Q: The target is a carboxypeptidase inhibitor from Papilionoidea.

Target sequence: MKTVFIICIFVYVVCGNEEDFRTIDSIIQEEPCASQGGICTVAADCPKGHLAEKPDLCPKQRKHGVECCHGQSLKELRCQKRGGACIKLNDFCNIQLIFEAEDCPSGRKCCMLV

Starting minibinder sequence: SEDWIIERLEHRLRSLRFYIKSGKLDFARELYGRLKIVIESLMRHRDKFSKRFVRHLRQKRKTLRKLGRELRKAFREARRNQ

Co-folded model of the target and the binder:
Amino acid sequence: MKTVFIICIFVYVVCGNEEDFRTIDSIIQEEPCASQGGICTVAADCPKGHLAEKPDLCPKQRKHGVECCHGQSLKELRCQKRGGACIKLNDFCNIQLIFEAEDCPSGRKCCMLV
Amino acid sequence: SEDWIIERLEHRLRSLRFYIKSGKLDFARELYGRLKIVIESLMRHRDKFSKRFVRHLRQKRKTLRKLGRELRKAFREARRNQ
Repeated sequence: MKTVFIICIFVYVVCGNEEDFRTIDSIIQEEPCASQGGICTVAADCPKGHLAEKPDLCPKQRKHGVECCHGQSLKELRCQKRGGACIKLNDFCNIQLIFEAEDCPSGRKCCMLV
Repeated sequence: SEDWIIERLEHRLRSLRFYIKSGKLDFARELYGRLKIVIESLMRHRDKFSKRFVRHLRQKRKTLRKLGRELRKAFREARRNQ
């Protein structure tokens, strides 16, 4: 019990982004939100002003603080999950589409595709 | 994959429509600009994609142009009502 508790604290401190990614990945995308172009997201992580105005677009998860977001979660730092691709450093990417993702391999950069 | 790109573009076009209808015109303008850059870049490299993908991409470009006209109209109406 104590050993498991210590390991969990250490993993959380070292890999904080990984817990956020697990939370994001645990959220089920629901059709009322998706059909309007949104993403079911922890409401506190949705950029200000980007929450959908219609009620209950993520109805199965509302009690867990999940709402429909037309922006991207402020916690999503993974390139493909955010709508980009990891491309070679020498490949052209419009400067307005470069995203500083945490997960592109060495020698690659994230270029937003959408 | 090509299907993922087209699906994502469709999703973002739905959000653009939401921002326009909701009167969130600054958000709409930002999203429109990003989608224009993305679609133009994909069209410049269309020889690297399947024929089916390019057909879908042209459809998304047409939709974006229609939404762009609606956005410009919405900005004109917002200024007239100031």

All structures and outcomes here come from computation rather than experiment.

Would you expect S15->M + F49->Y to loosen this binder's hold on the target?

A: Yes, the predicted hold is far looser. Binder S15 hydrogen-bonds to the target's H70 and G37 backbone, while binder F49 has no stable contact. The new design cannot be placed reliably, but methionine's extra bulk and missing hydroxyl are plausible causes. The starting design remains the incumbent, the best so far and the base for further changes.

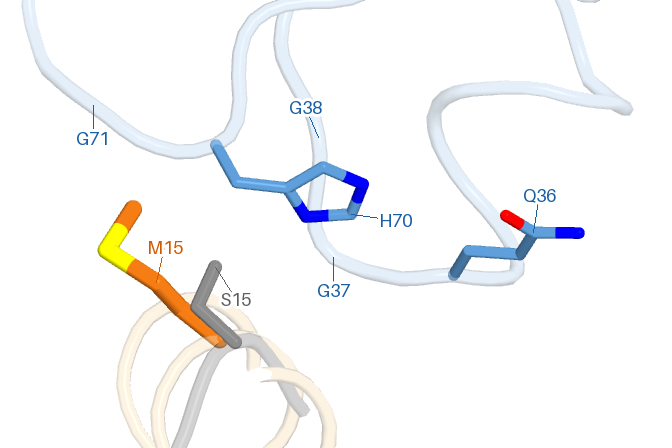
Binder S15->M, with the old side chain gray, the new one orange, and target residues including G37 and H70 blue. The close-ups each come from a single predicted structure, whose polar contacts are dashed; the description keeps to bonds found in a majority of the models.

Q: What does W4->Y + F27->D do to predicted affinity?

A: It lowers it sharply. Binder position 4 trades packing against target G83 for a hydrogen bond to the target's Q80 backbone. Binder F27 rests against target loop residues G49 and H50, whereas aspartate only grazes H50. A short, charged side chain probably cannot replace that ring's surface.

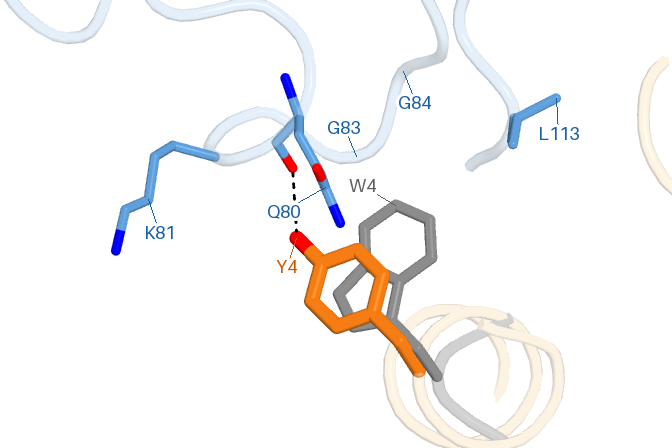
Binder W4->Y near target Q80, K81 and G83.

Q: Does R8->Q + R14->H leave affinity intact?

A: No, predicted affinity drops. Binder Q8 still lies against target V114. Binder H14 keeps target Q36 but loses arginine's contact with G37 and its hydrogen bond to the A34 backbone, perhaps because histidine has less reach.

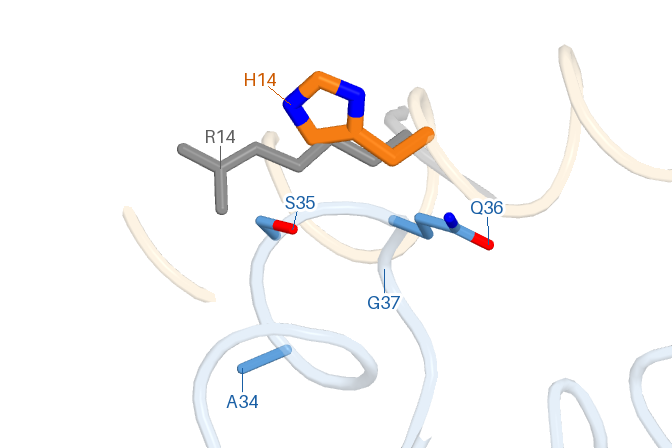
Binder R14->H beside target A34, Q36 and G37.

Q: Would F18->Q + L35->Y disrupt binding?

A: Yes, predicted binding is severely disrupted, and no dependable arrangement emerges. Binder F18 covers target A52 and H70, a job that may suit polar glutamine poorly. Binder L35 has no lasting target contact, though tyrosine there could disturb the binder's own fold.

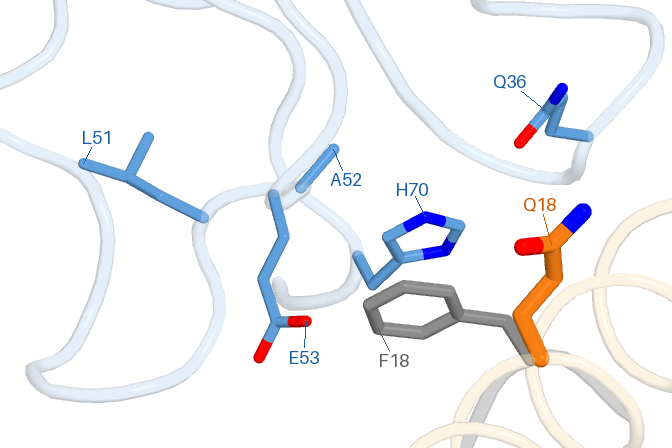
Binder F18->Q, overlaid on the incumbent's pose, near target A52 and H70.

Q: How does F27->Y + V38->F affect binding strength?

A: Computed strength decreases greatly. Binder Y27 keeps target G49 and H50 and adds a hydrogen bond to the K48 backbone. Binder F38 keeps target L113 and V114 but loses L97. Elsewhere, binder R12 and L35 gain target V114, while binder I5 and I37 lose target L113 and Q96, respectively. This reshuffling suggests phenylalanine is too large for valine's hydrophobic niche.

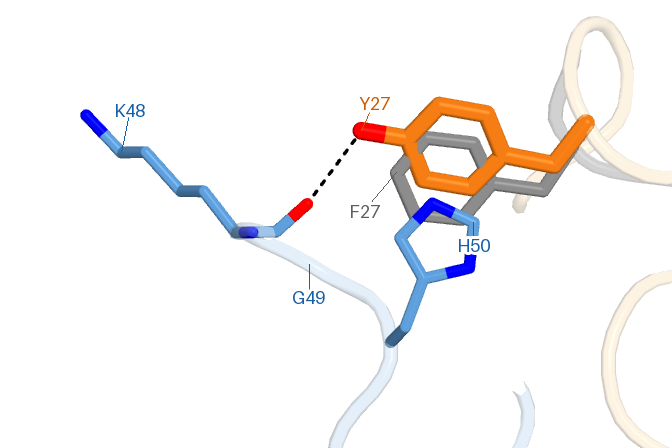
Binder F27->Y beside target K48, G49 and H50.

Q: Would you expect W4->Y + H11->Q + Y19->F to loosen the hold?

A: No, it tightens the predicted hold, and this design becomes the incumbent. Binder H11 lies against target A34 and G37; glutamine instead meets G37 and I39 and hydrogen-bonds to the G38 backbone. Its flexible amide may suit that loop. Binder Y4 exchanges target G83 for a bond to the K81 backbone. Binder F19 still leans on target H70 but gives up tyrosine's bonds to H50 and the H70 backbone, so those appear dispensable. No single change can be credited.

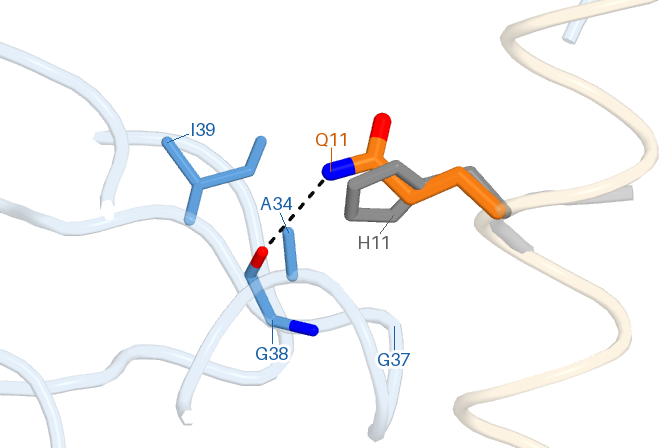
Binder H11->Q among target A34, G37, G38 and I39.

Q: What does S15->G + F19->L do to affinity?

A: Predicted affinity falls steeply. Glycine removes serine's hydrogen bonds to target G37 and H70, and leucine only brushes H70. Binder Y4, L9 and R14 also lose contacts, with target K81, V114 and G37, respectively. Trimming the side chains around target H70 seems to unsettle much of the binder's first helix.

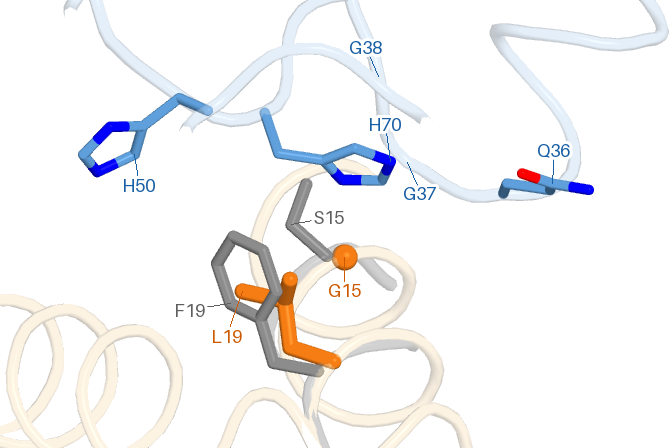
Binder S15->G + F19->L near target G37, H50 and H70.

Q: Does R12->W + R34->I leave affinity intact?

A: No, modelled affinity drops a long way. In the incumbent, binder R12 only skims target H70 and G71, while binder R34 contacts target M112 and hydrogen-bonds to the V114 backbone. Both changes replace a flexible, charged side chain with a hydrophobic one, but the resulting complex is too uncertain to show which matters.

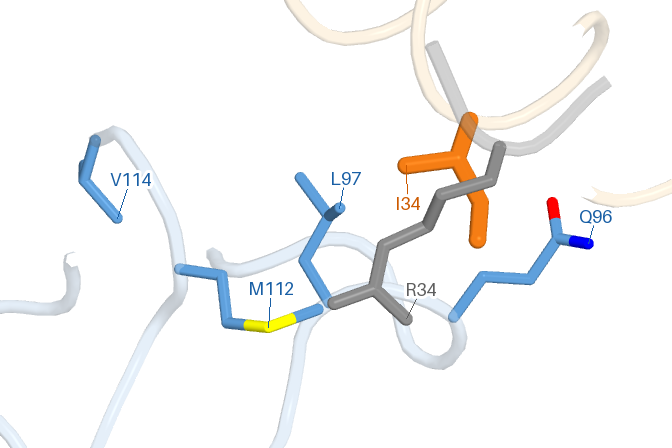
Binder R34->I near target M112 and V114.

Q: Would R44->A + H45->N disrupt binding?

A: No, predicted binding looks about the same, and the incumbent stays. Binder R44 rests on target F92 and binder H45 just reaches it. Neither replacement keeps a stable contact, so this patch probably contributes little.

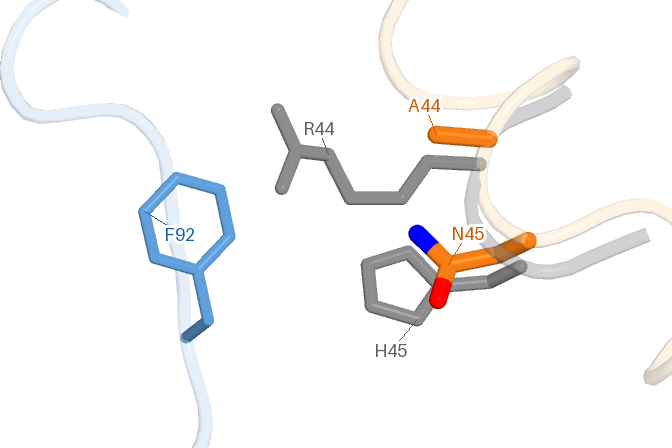
Binder R44->A + H45->N beside target F92.

Q: What is the impact of R34->H + K60->R on binding strength?

A: Predicted strength increases, and both changes join the incumbent. Binder H34 keeps the bond to the target's V114 backbone and now packs against V114 instead of M112. A compact polar ring may fit better there. Binder position 60 has no stable target contact either way, so H34 is the likelier contributor, though it is not isolated. The gain comes despite binder Y4 losing its bond to target K81.

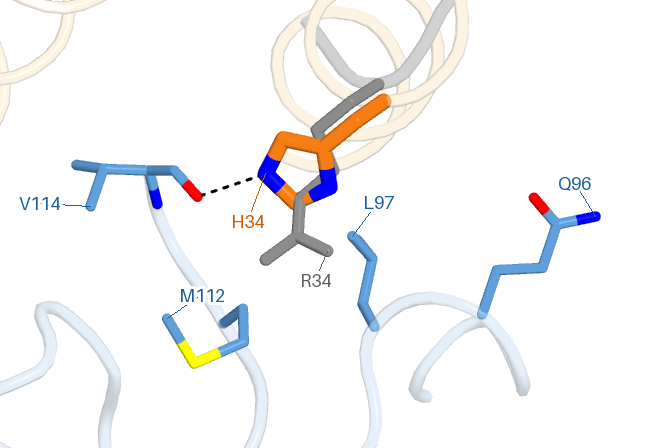
Binder R34->H among target L97, M112 and V114.

Q: Would you expect I37->L + Q59->E to loosen the hold?

A: No, the modelled hold is essentially unchanged, and neither change is kept. Binder L37 loses target N94 but retains Q96 and L97, suggesting that a similar hydrophobic side chain will serve. Binder position 59, on the third helix, makes no consistent target contact before or after.

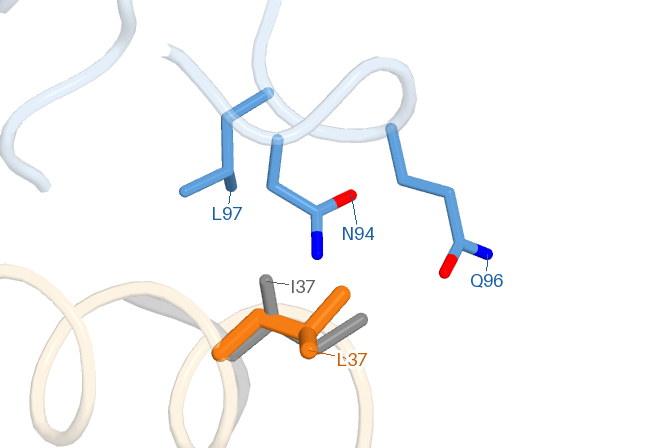
Binder I37->L beside target N94, Q96 and L97.

Q: What does F18->L + F27->N + V38->Y do to affinity?

A: It greatly lowers predicted affinity. Binder L18 lets go of target H70, and binder N27 of target G49 and H50. The binder shifts, with Y38 leaving the target's L97, L113 and V114 for A34, G37 and I39. It bonds to the target's A34 backbone, but binder Q11, K24 and H34 lose their bonds to the target backbone. Removing both rings while enlarging position 38 probably spoils the original fit.

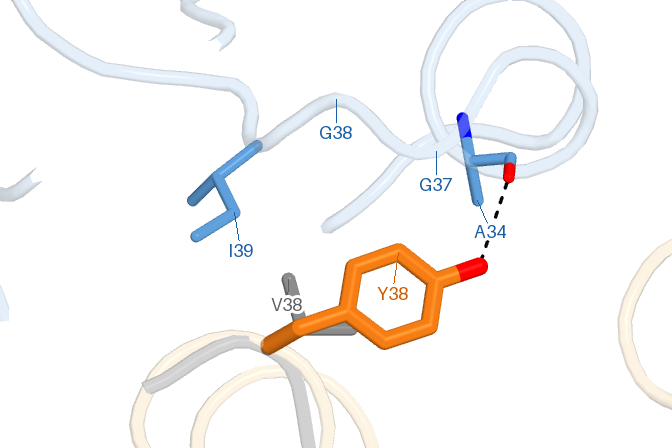
Binder V38->Y near target A34, G37 and I39, with the old binder overlaid on the new pose.

Q: Does R12->F + S15->M leave affinity intact?

A: No, computed affinity is much lower. Binder position 12 swaps a faint contact with target V114 for one with Q72. Binder M15 touches target G37 and H70 without serine's hydrogen bonds. The binder moves, losing the bonds from its Q11 and K24 to target G38 and G49, and its H34 packing against target V114. Together with the glycine design, this suggests position 15 needs a small side chain that can hydrogen-bond.

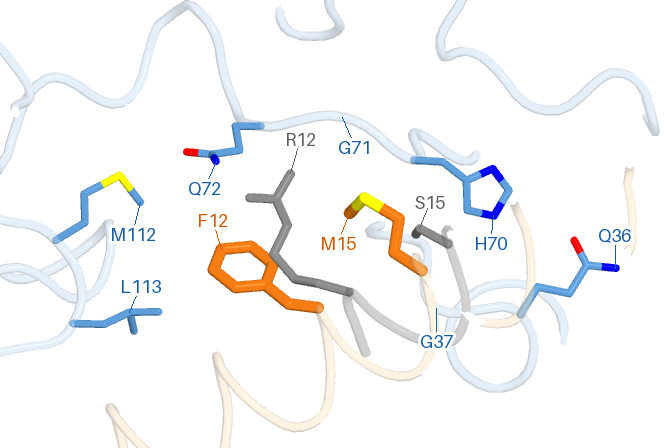
Binder R12->F + S15->M near target G37, H70 and Q72.

Q: Would R12->D + F18->L + H34->W disrupt binding?

A: Yes, predicted binding suffers badly. The changes reverse the charge at binder position 12, remove the ring lying on target H70, and enlarge the residue bonded to target V114. Any could hurt, and without a trustworthy placement the new contacts are unknown.

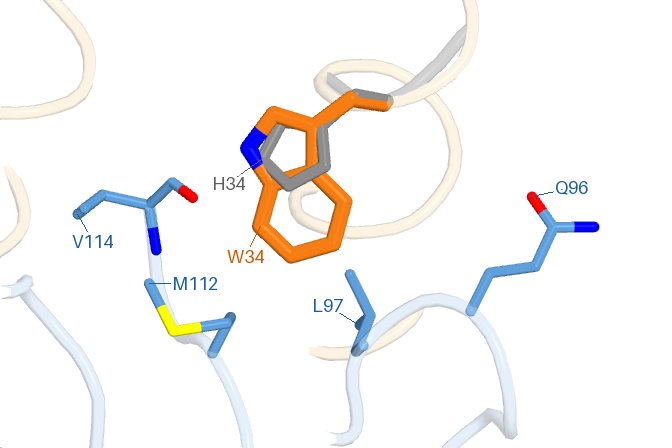
Binder H34->W, overlaid on the incumbent's pose, near target M112 and V114.

Q: How does R12->Y + R44->V affect binding strength?

A: Expected strength decreases sharply. Binder Y12 packs against target V114, which arginine hardly reaches, and binder I5 gains that contact too. Binder V44 loses target F92, a loss tolerated earlier with alanine. The contacts do not explain this result; lost charge at position 12 or valine's poor fit in helices might.

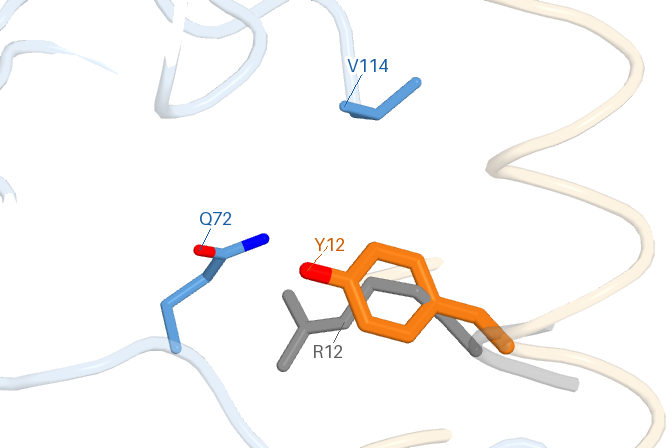
Binder R12->Y beside target Q72 and V114.

Q: Would you expect R12->F + H34->F + R44->A to loosen the hold?

A: Yes, the predicted hold is much weaker. Binder F12 only grazes target Q72 and L113, and binder A44 leaves target F92. Binder F34 meets target L97 and L113 but cannot make histidine's bond to V114. Binder R8 and L9 lose target V114, and binder V38 loses target L97. Those losses apparently outweigh new contacts from binder Y4 to target G83 and from binder Q11 to target G37 and I39.

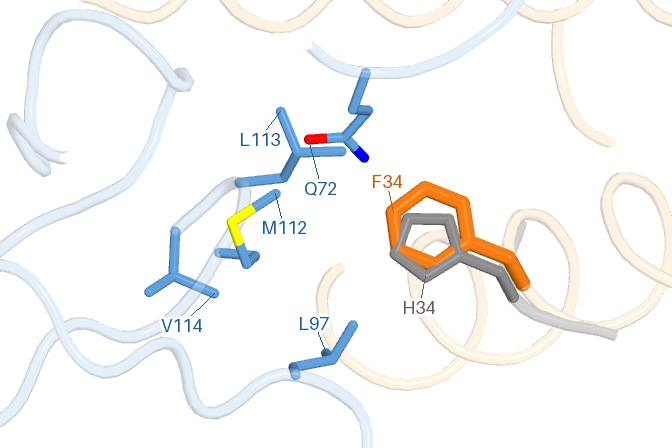
Binder H34->F among target L97, L113 and V114.

Q: Which design is best overall?

A: The incumbent carrying W4->Y + H11->Q + Y19->F + R34->H + K60->R. It is predicted to bind far better than the start, with a confidently modelled interface.

Its sequence: SEDYIIERLEQRLRSLRFFIKSGKLDFARELYGHLKIVIESLMRHRDKFSKRFVRHLRQRRKTLRKLGRELRKAFREARRNQ

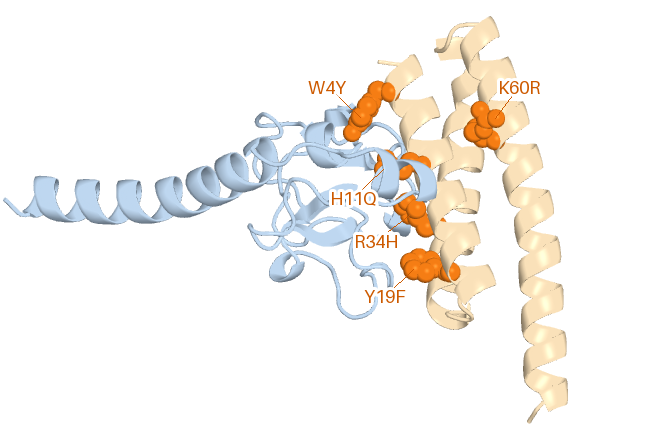
The whole final complex, with the target pale blue, the binder pale orange, and side chains that differ from the start as orange spheres.

Q: What does this target want from a binder?

A: Changes come in groups, so individual preferences are inferences. The predictions favor hydrogen bonds to the target's loop backbones: from a small binder S15 to G37, and from polar binder Q11, K24 and H34 to G38, G49 and V114, respectively. They also favor a long binder R14 against target Q36 and G37, and aromatic rings at binder positions 18, 19 and 27 over target H70, H50 and G49.

Around the target's hydrophobic L97, L113 and V114, they favor the binder's aliphatic I5, L9 and compact V38, with isoleucine or leucine at 37. Binder positions 44 and 45 appear less important.

The predictions disfavor designs that enlarge or remove the side chain at binder position 15, strip the rings from 18, 19 or 27, put a ring at 38, or make 34 hydrophobic. They also favor keeping binder R12: its final contacts are slight, yet every design that replaces it fares far worse.